# Mutating a minibinder against the sulfur oxidation protein DsrE

The target was the intracellular sulfur oxidation protein DsrE from Methylococcales: MKFVIQIDASPHEAQAANTAYQFIKAALANGHHILLVFFYYDGVCNAQVSSFAGKDDLSGRWSALAREHGLDLVLCVSAAQRRGLVSAEGKDQGLLAPGFRIGGLGQWVDACLKADRILTFTS

The starting design was a 65-residue minibinder: QIPLRELVRLIRSLKKLKKKFKGKDPKKIKKFIKKRLKKFYKPNKDEFGDEDYDEFKEAFKKYLQ

Co-folded model of the target and the binder:
């Protein structure tokens, strides 16, 4: 089954973001395909590198999952800009964990049109 | 910001429509989808960047072929 995942919840609201992470991990382990993981609204904060190491460093967990499975982790450029995670030109300034990339609404739409299921994890 | 919940609902609706009427009048379906897309875009125009709207339109154009 082909999934597209939208994550609107920040890591500080860890239940929804962590639930999405666990779902994606389980879906991949069961032979499903994740076409795209799209971070929108406060969800873009999941990519933020933490200067305080902790047990719930979700950005590092996302990076590892993406590296292991070739997962496509996409931050909405406008949401990232509004939250100061990228420059006004949409460029990473050292604030993003590895494995995340910047993308636009059209990539989200294209993935949604191809997917069997569209899932949204919100607060 | 662009209301992605409403966009997802539109996408799901259009996927159902295309599936239901597969092989029927494709010009009529294409015209209806374009009308719904414009109706979504107009109230949200200020939330789109120029590149985002062009990518948005191109994705739907490809899907309609």
């Amino acid at each position: 089954m082909k999934f597209v995942i939208q994550i609107d919840a920040s890591p500080h609201e860890a239940q929804a973001a962590n639930t999405a992470y666990q779902f994606i991990k389980a879906a991949l382990a069961n032979g499903h395909h994740i076409l795209l993981v799209f971070f929108y609204y406060d969800g873009v904060c999941n990519a933020q590198v933490s200067s305080f190491a902790g047990k719930d460093d979700l950005s590092g967990r996302w990076s590892a999952l993406a590296r292991e499975h070739g997962l496509d982790l996409v931050l909405c450029v406008s949401a990232a800009q509004r939250r100061g995670l990228v420059s006004a030109e949409g460029k990473d300034q050292g604030l993003l964990a590895p494995g995340f990339r910047i993308g636009g609404l059209g990539q989200w739409v294209d993935a949604c049109l191809k997917a069997d299921r569209i899932l949204t994890f919100t607060s | 910001q662009i209301p992605l919940r409403e966009l997802v609902r539109l996408i799901r609706s259009l996927k159902k429509l295309k599936k239901k009427f597969k092989g029927k009048d494709p010009k009529k379906i294409k015209k209806f989808i374009k009308k719904r897309l414009k109706k979504f875009y107009k109230p949200n125009k200020d939330e789109f960047g120029d590149e985002d709207y062009d990518e948005f339109k191109e994705a739907f154009k490809k899907y309609l072929q």

The site centred on a target helix carrying Leu105, Trp108, Val109, Asp110, Cys112 and Leu113. Nearby lay strand residues Gln6, Phe38 and Ile118, loop residues Tyr40 and Tyr41, and Arg82 on another helix. The binder approached with its first and third helices and its loops.

All structures and effects on binding were predicted computationally, not measured. Each step mutated the parent sequence, meaning the best binder up to that point.

## Step 1: Q1E+E47Y

Binder Gln1, at the N-terminus, lay against target Tyr40, Tyr41, Ala79 and Arg82, while loop residue Glu47 formed a salt bridge with Arg82. With Q1E+E47Y, predicted binding was essentially untouched, and the parent stayed. Glu1 paired with target Arg82 and Arg83, but Tyr47 found no lasting partner. The new salt bridges may have offset the lost one.

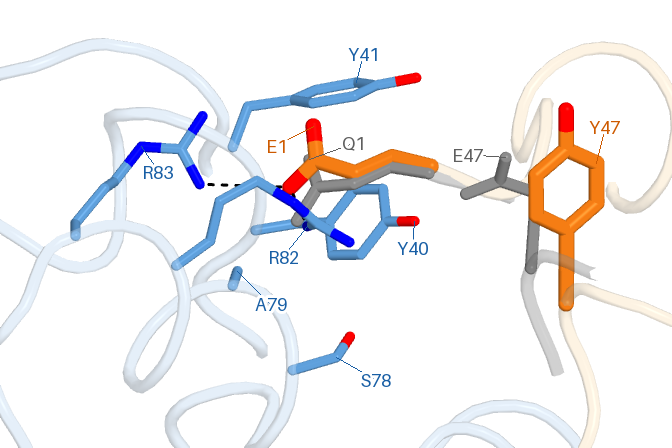
Q1E+E47Y near target Tyr41, Arg82 and Arg83, with old side chains gray, new ones orange and target residues blue. These views use one predicted model apiece and draw its polar contacts as dashes; some don't hold up in repeat predictions, and the text doesn't count them.

## Step 2: Y63H

Binder Tyr63, in helix 3, rested on target Leu113. The predicted interface for Y63H was worse than the parent's, so it was dropped. His63 touched target Leu113 and Lys114, while binder Gln1 left target Tyr40. A smaller, more polar ring probably covered the leucine less well.

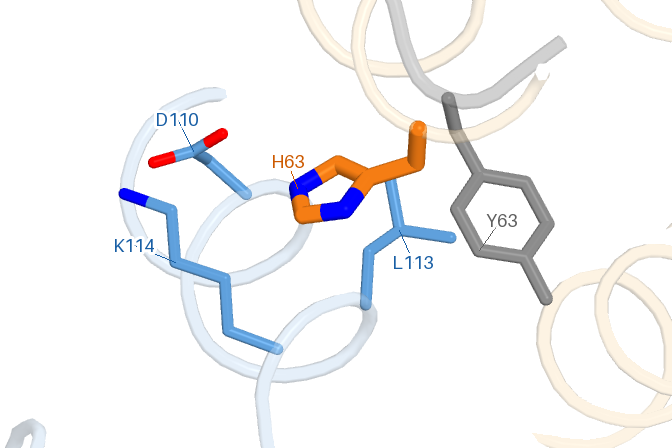
Y63H beside target Asp110, Leu113 and Lys114.

## Step 3: V8D+K15Y

In helix 1, binder Val8 contacted target Trp108 and Ile118. Binder Lys15 lay on target Leu113 and hydrogen-bonded to the backbone of Cys112, Leu113 and Ala115. V8D+K15Y strongly disfavored predicted binding and was discarded. No reliable bound arrangement emerged. Burying a carboxylate and removing the lysine's amino group could both have been costly.

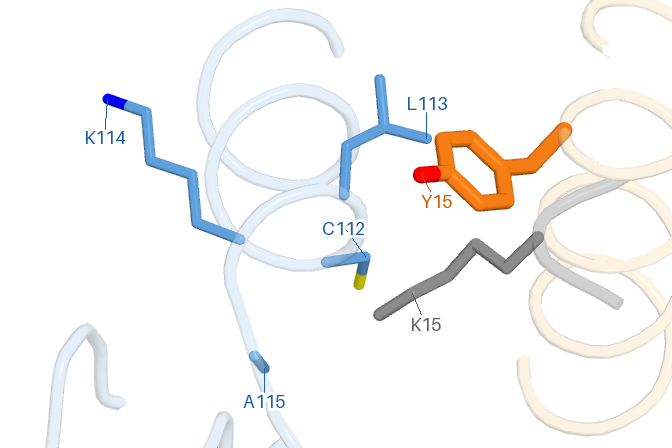
K15Y by target Cys112, Leu113 and Ala115.

## Step 4: E55S

Binder Glu55, in helix 3, only grazed target Gly104, Leu105 and Gly106. Mutant E55S preserved predicted binding, leaving the parent in place. Ser55 settled against target Gly106. The glutamate had apparently contributed little that a small polar residue could not replace.

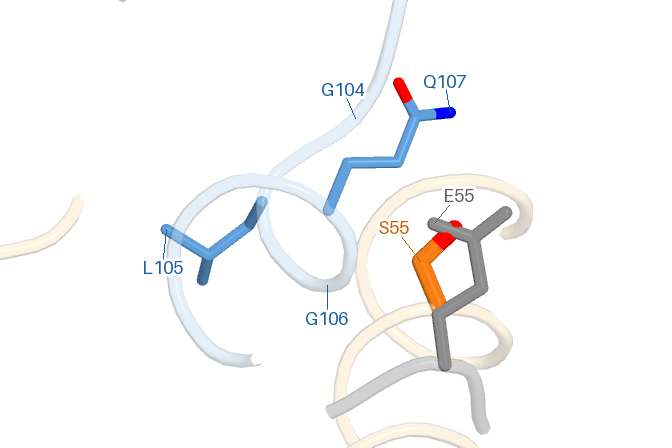
E55S near target Gly104, Leu105 and Gly106.

## Step 5: K15V

This mutation shortened binder Lys15, which reached the target backbone at Cys112, Leu113 and Ala115. K15V was predicted to make the binder less sticky and was not kept. Val15 merely brushed target Leu113. Valine has no side-chain hydrogen-bond donor, which suggested that the lysine's bonds to the end of the target helix mattered.

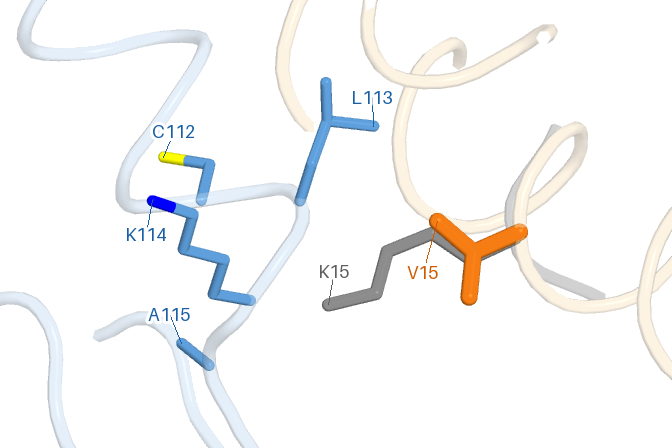
K15V next to target Cys112, Leu113 and Ala115.

## Step 6: Q1E+P3L

Binder Gln1 lay among target Tyr40, Tyr41, Ala79 and Arg82, and Pro3, in helix 1, skimmed Tyr41. If Q1E+P3L were made, binding would probably be unchanged, so the parent stayed. Glu1 again bridged to target Arg82 and Arg83, and Leu3 remained marginal. Exposed salt bridges often gain little, because water already solvates the charges well.

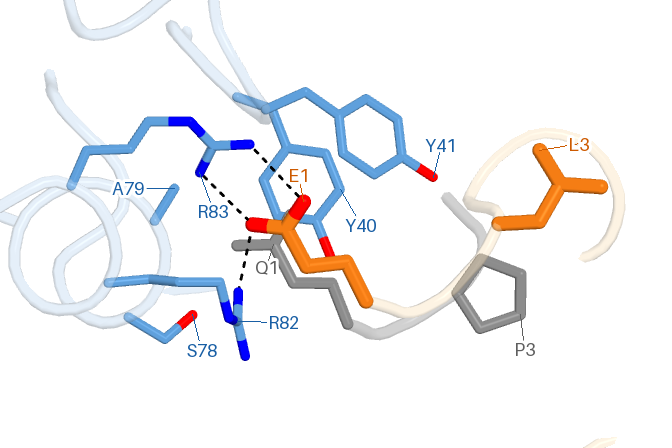
Q1E+P3L near target Tyr41, Arg82 and Arg83.

## Step 7: L7Q+D52N

Binder Leu7, in helix 1, pressed on target Leu105, while Asp52, in helix 3, lightly touched Gly104 and Leu105. The predicted interface for L7Q+D52N was far worse than the parent's, and the pair was rejected. The binder could not be placed with confidence. A polar amide in the hydrophobic face at position 7 was the likelier cause, although neither mutation was tried alone.

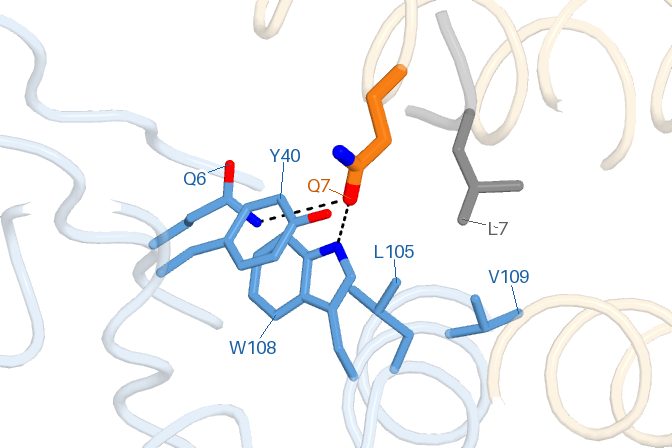
L7Q facing target Leu105, Trp108 and Val109.

## Step 8: F56I

Binder Phe56, in helix 3, sat against target Val109. F56I strongly favored predicted binding, and this mutant became the parent sequence. Ile56 contacted both Leu105 and Val109 of the target, and binder Leu7 also reached Val109, although Gln1 lost target Tyr40. The compact, branched side chain probably fitted these aliphatic residues better than a broad ring, letting both binder helices close around them.

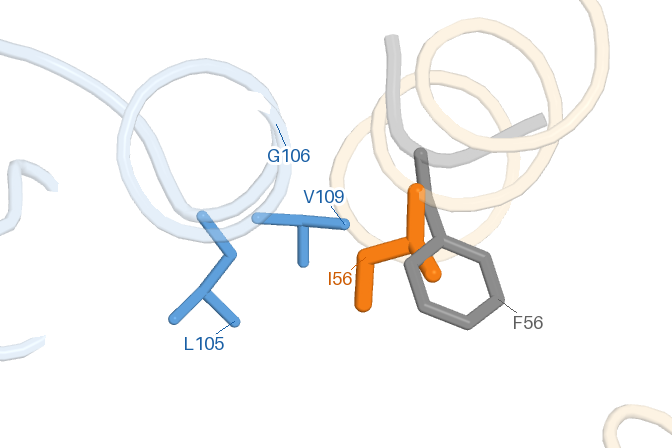
F56I against target Leu105, Gly106 and Val109.

## Step 9: L7V

In the new parent, binder Leu7 touched target Trp108 and Val109. Mutant L7V left predicted binding about level and was not adopted. Val7 kept only Trp108, and binder Ile11 lost both of those target residues. Meanwhile, binder Asp52 and Glu55 gained hydrogen bonds to target Ser78 and the Leu105 backbone, respectively, perhaps compensating for the thinner packing.

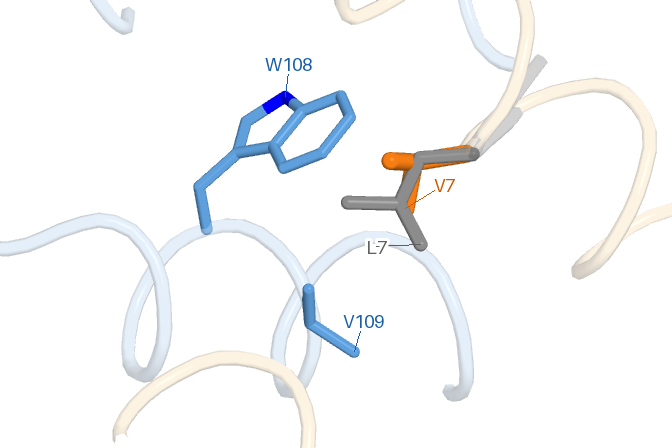
L7V beside target Trp108 and Val109.

## Step 10: I11E

Binder Ile11, in helix 1, nestled among target Trp108, Val109, Cys112 and Leu113. I11E was predicted to render the binder far less sticky and was discarded. No dependable complex was obtained. Glutamate would have had to shed water to enter a hydrophobic patch with no countercharge, a likely reason for the loss.

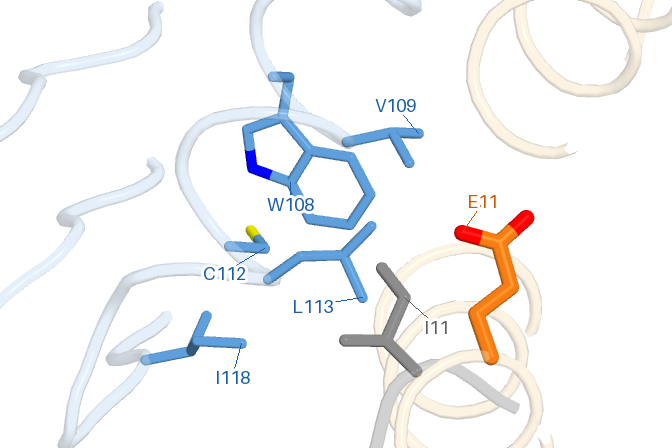
I11E amid target Trp108, Val109, Cys112 and Leu113.

## Step 11: L4M+K62R

Binder Leu4, in helix 1, contacted target Gln6, Tyr40, Leu105 and Trp108, and Lys62, in helix 3, formed a salt bridge with Asp110. L4M+K62R improved predicted binding, and both mutations were carried forward. Met4 added target Phe38 and Tyr41, including a backbone hydrogen bond to Tyr41, while Arg62 kept the bridge. Binder residues 7, 8 and 11 left target Trp108. Flexible methionine may have filled the aromatic pocket better, but arginine could also have contributed.

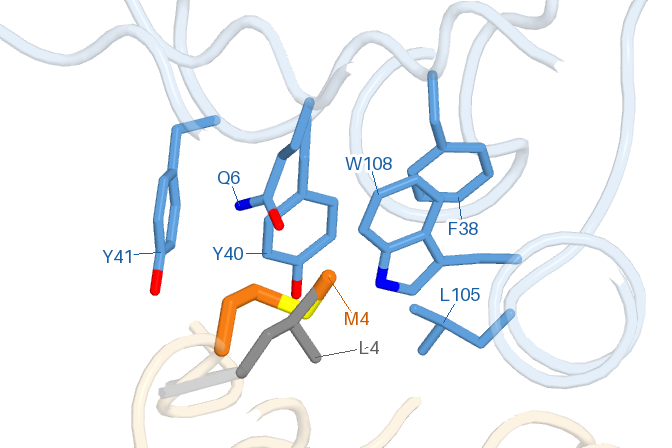
L4M among target Gln6, Phe38, Tyr40, Tyr41, Leu105 and Trp108.

## Step 12: I2L+L7I

In helix 1, binder Ile2 made backbone hydrogen bonds with target Tyr40 and Tyr41, and Leu7 touched Val109. The modelled interface for I2L+L7I was poorer than the parent's, which was retained. Leu2 lost steady contact, Ile7 turned to target Trp108, and binder Ile11 left target Val109. Although both swaps were between isomers, the altered branching may have shifted the helix.

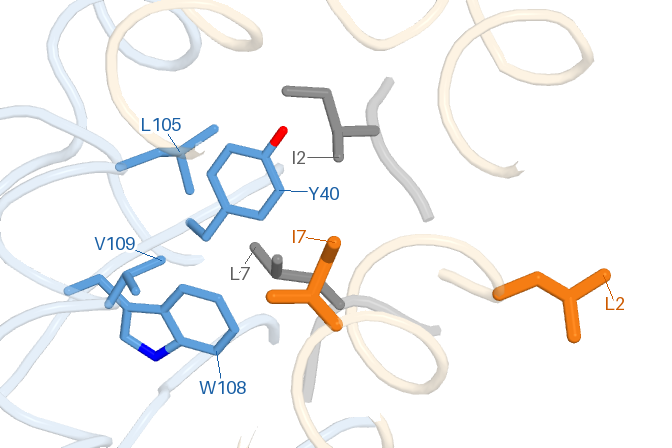
I2L+L7I near target Tyr40, Trp108 and Val109.

## Step 13: Q1N+K15N

Binder Gln1 lay on target Tyr41 and Arg82, while Lys15 touched Leu113 and bonded to the backbone of Cys112 and Ala115. Q1N+K15N was predicted to disfavor binding strongly and was dropped. Asn1 hydrogen-bonded to target Asp8, but Asn15 made only glancing contacts, and binder Ile2 lost its backbone bonds. Asparagine was probably too short to replace the lysine, although the damage could not be assigned to one mutation.

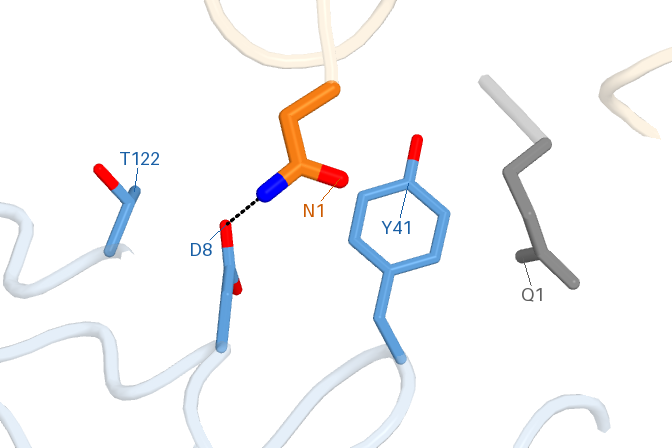
Q1N near target Asp8 and Tyr41, with the old binder laid onto the new pose.

## Step 14: R12M+A59F

Binder Arg12, in helix 1, lay on target Ile118 and hydrogen-bonded to its backbone. Binder Ala59, in helix 3, sat against target Gly106 and Val109. Mutant R12M+A59F showed greatly diminished binding in the prediction and was rejected. Met12 kept the packing without the hydrogen bond, and Phe59 spread onto target Asp110 and Leu113. Despite these extra contacts, the ring may have wedged the helices apart, and the missing bond may also have hurt.

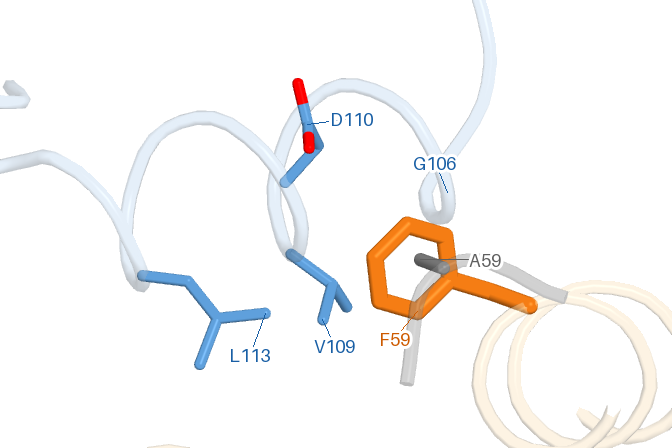
A59F against target Gly106, Val109, Asp110 and Leu113.

## Step 15: M4K+R62L

Binder Met4 filled the pocket lined by target Gln6, Phe38, Tyr40, Tyr41, Leu105 and Trp108, and Arg62 paired with Asp110. M4K+R62L made the modelled binder much less sticky, so the parent stayed. Lys4 retained only target Gln6 and Tyr41, and Leu62 had no stable contact. Both looked mismatched, with a charge in a largely nonpolar pocket and a hydrocarbon opposite an acid.

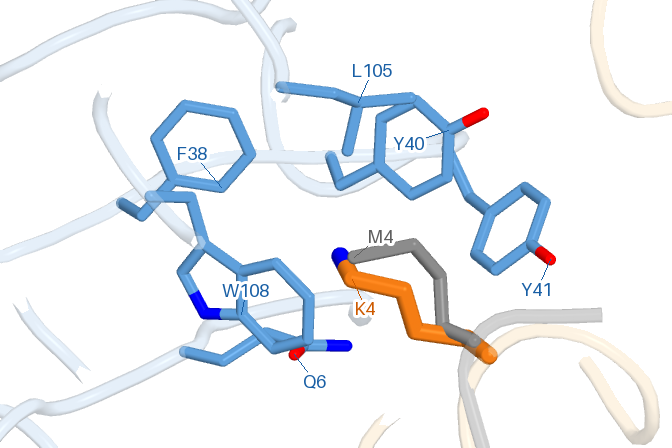
M4K by target Phe38, Tyr40, Tyr41, Leu105 and Trp108.

## Step 16: K61E

Binder Lys61, in helix 3, had no persistent contact with the target. If K61E were made, binding would probably be compromised, and it was not kept. Glu61 also stayed clear of the target, while binder Ala59 lost target Gly106. The contacts did not explain the result well, though charge reversal might have acted indirectly.

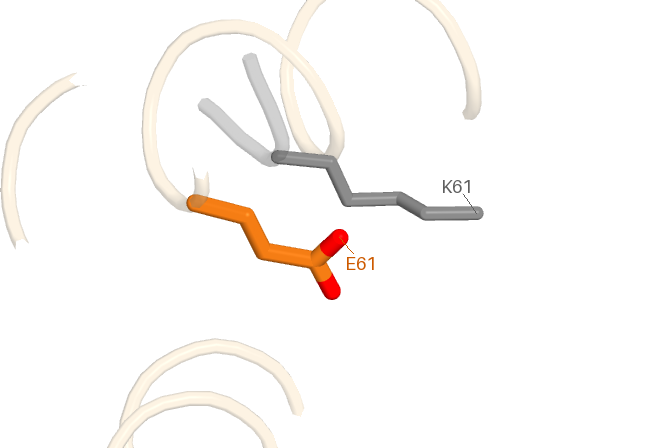
K61E, with no target residue close enough to be drawn.

## Step 17: Q1S+L14T

Binder Gln1 touched target Tyr41 and Arg82, and Leu14, in helix 1, just reached Leu113. The predicted interface for Q1S+L14T was better than the parent's, and this mutant took its place. Ser1 hydrogen-bonded to target Tyr41, while Thr14 made no steady contact. Binder Glu47 gained hydrogen bonds to target Tyr40 and Tyr41, as binder Ile2 lost its own and Met4 left target Phe38. A smaller first residue may have allowed this rearrangement, but neither mutation was isolated.

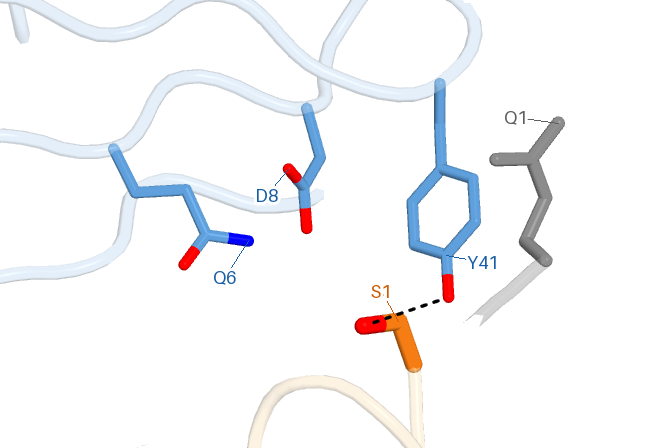
Q1S near target Gln6, Asp8 and Tyr41, with the old binder laid onto the new pose.

## Step 18: V8L+K15Y

Binder Val8 contacted target Ile118, and Lys15 still bonded to the backbone of Cys112 and Ala115. V8L+K15Y disfavored predicted binding and was set aside. Leu8 added target Trp108, while Tyr15 lay on Leu113 and kept only the Cys112 bond. Binder Arg12 lost its hydrogen bond to target Ile118, suggesting that the added bulk displaced helix 1. The loss was milder than with V8D+K15Y, though from a different parent.

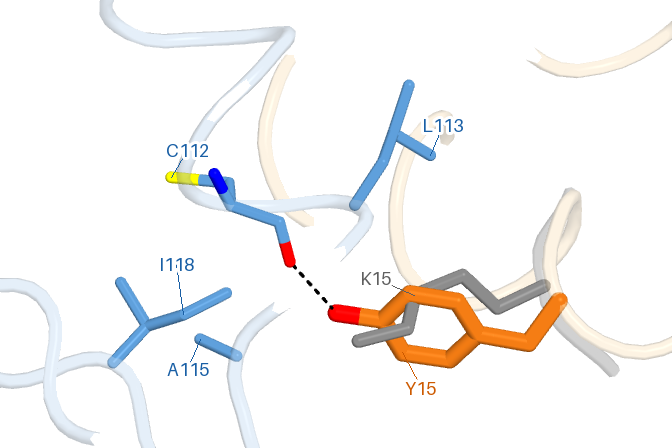
K15Y beside target Cys112, Leu113, Ala115 and Ile118.

## Step 19: K15F

Binder Lys15 lay across target Leu113, bonded to the backbone of Cys112 and Ala115. Mutant K15F had diminished predicted binding, so the parent was retained. Phe15 scarcely met target Leu113, and binder Arg12 again lost its bond to target Ile118. As with the other replacements here, the likely problem was the absence of a long side chain able to donate several hydrogen bonds.

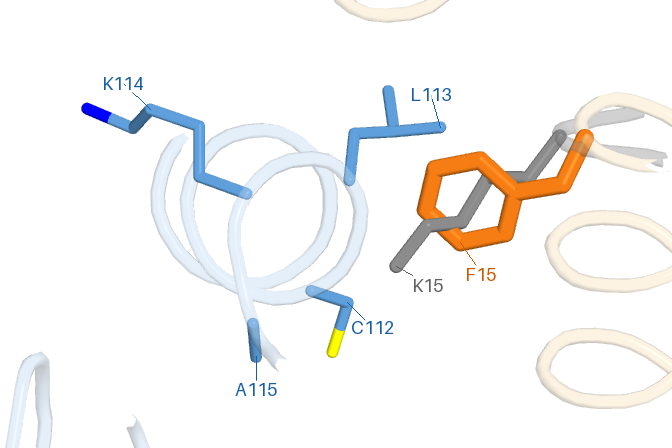
K15F next to target Cys112, Leu113 and Ala115.

## The resulting design

The best design carried Q1S+L4M+L14T+F56I+K62R: SIPMRELVRLIRSTKKLKKKFKGKDPKKIKKFIKKRLKKFYKPNKDEFGDEDYDEIKEAFKRYLQ

It was predicted to bind far better than the starting design, and its interface was modelled with confidence.

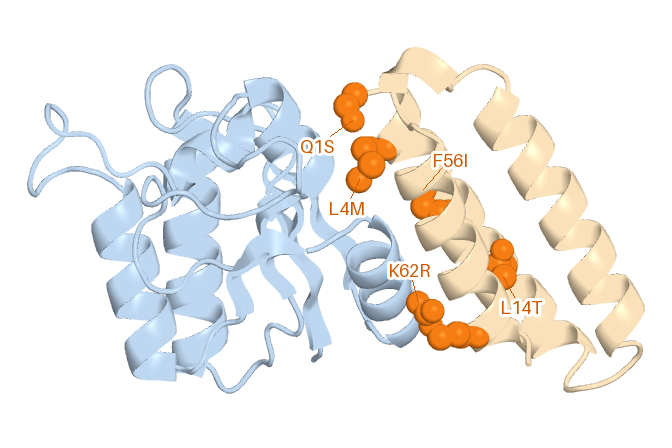
The final complex, with the target pale blue, the binder pale orange and side chains that differ from the start as orange spheres.

## What the target wanted from a binder

The predictions favored a well-fitted hydrophobic core. Binder Ile56 against target Leu105 and Val109 gave the clearest gain, and Ile11 covered Val109, Cys112 and Leu113. The best design also placed Met4 in the aromatic pocket, aliphatic residues at 7 and 8, a small Ala59 against target Gly106, Phe48 and Phe60 over the target helix, and Tyr63 on target Leu113.

Around this core, they favored specific polar contacts. Binder Lys15 bonded to the target backbone at Cys112 and Ala115, and every variant replacing it fared worse. Binder Arg12 bonded to the backbone of target Ile118, Arg62 paired with target Asp110, and Ser1 and Glu47 engaged the target's Tyr40 and Tyr41 loop.

The predictions argued against charged or polar residues at binder positions 4, 7, 8 and 11, and against bulk at 59, although only I11E was tested alone. They also disfavored histidine at 63 and glutamate at 61. Extra contacts with target Arg83 or Trp108 did not by themselves signal better predicted binding.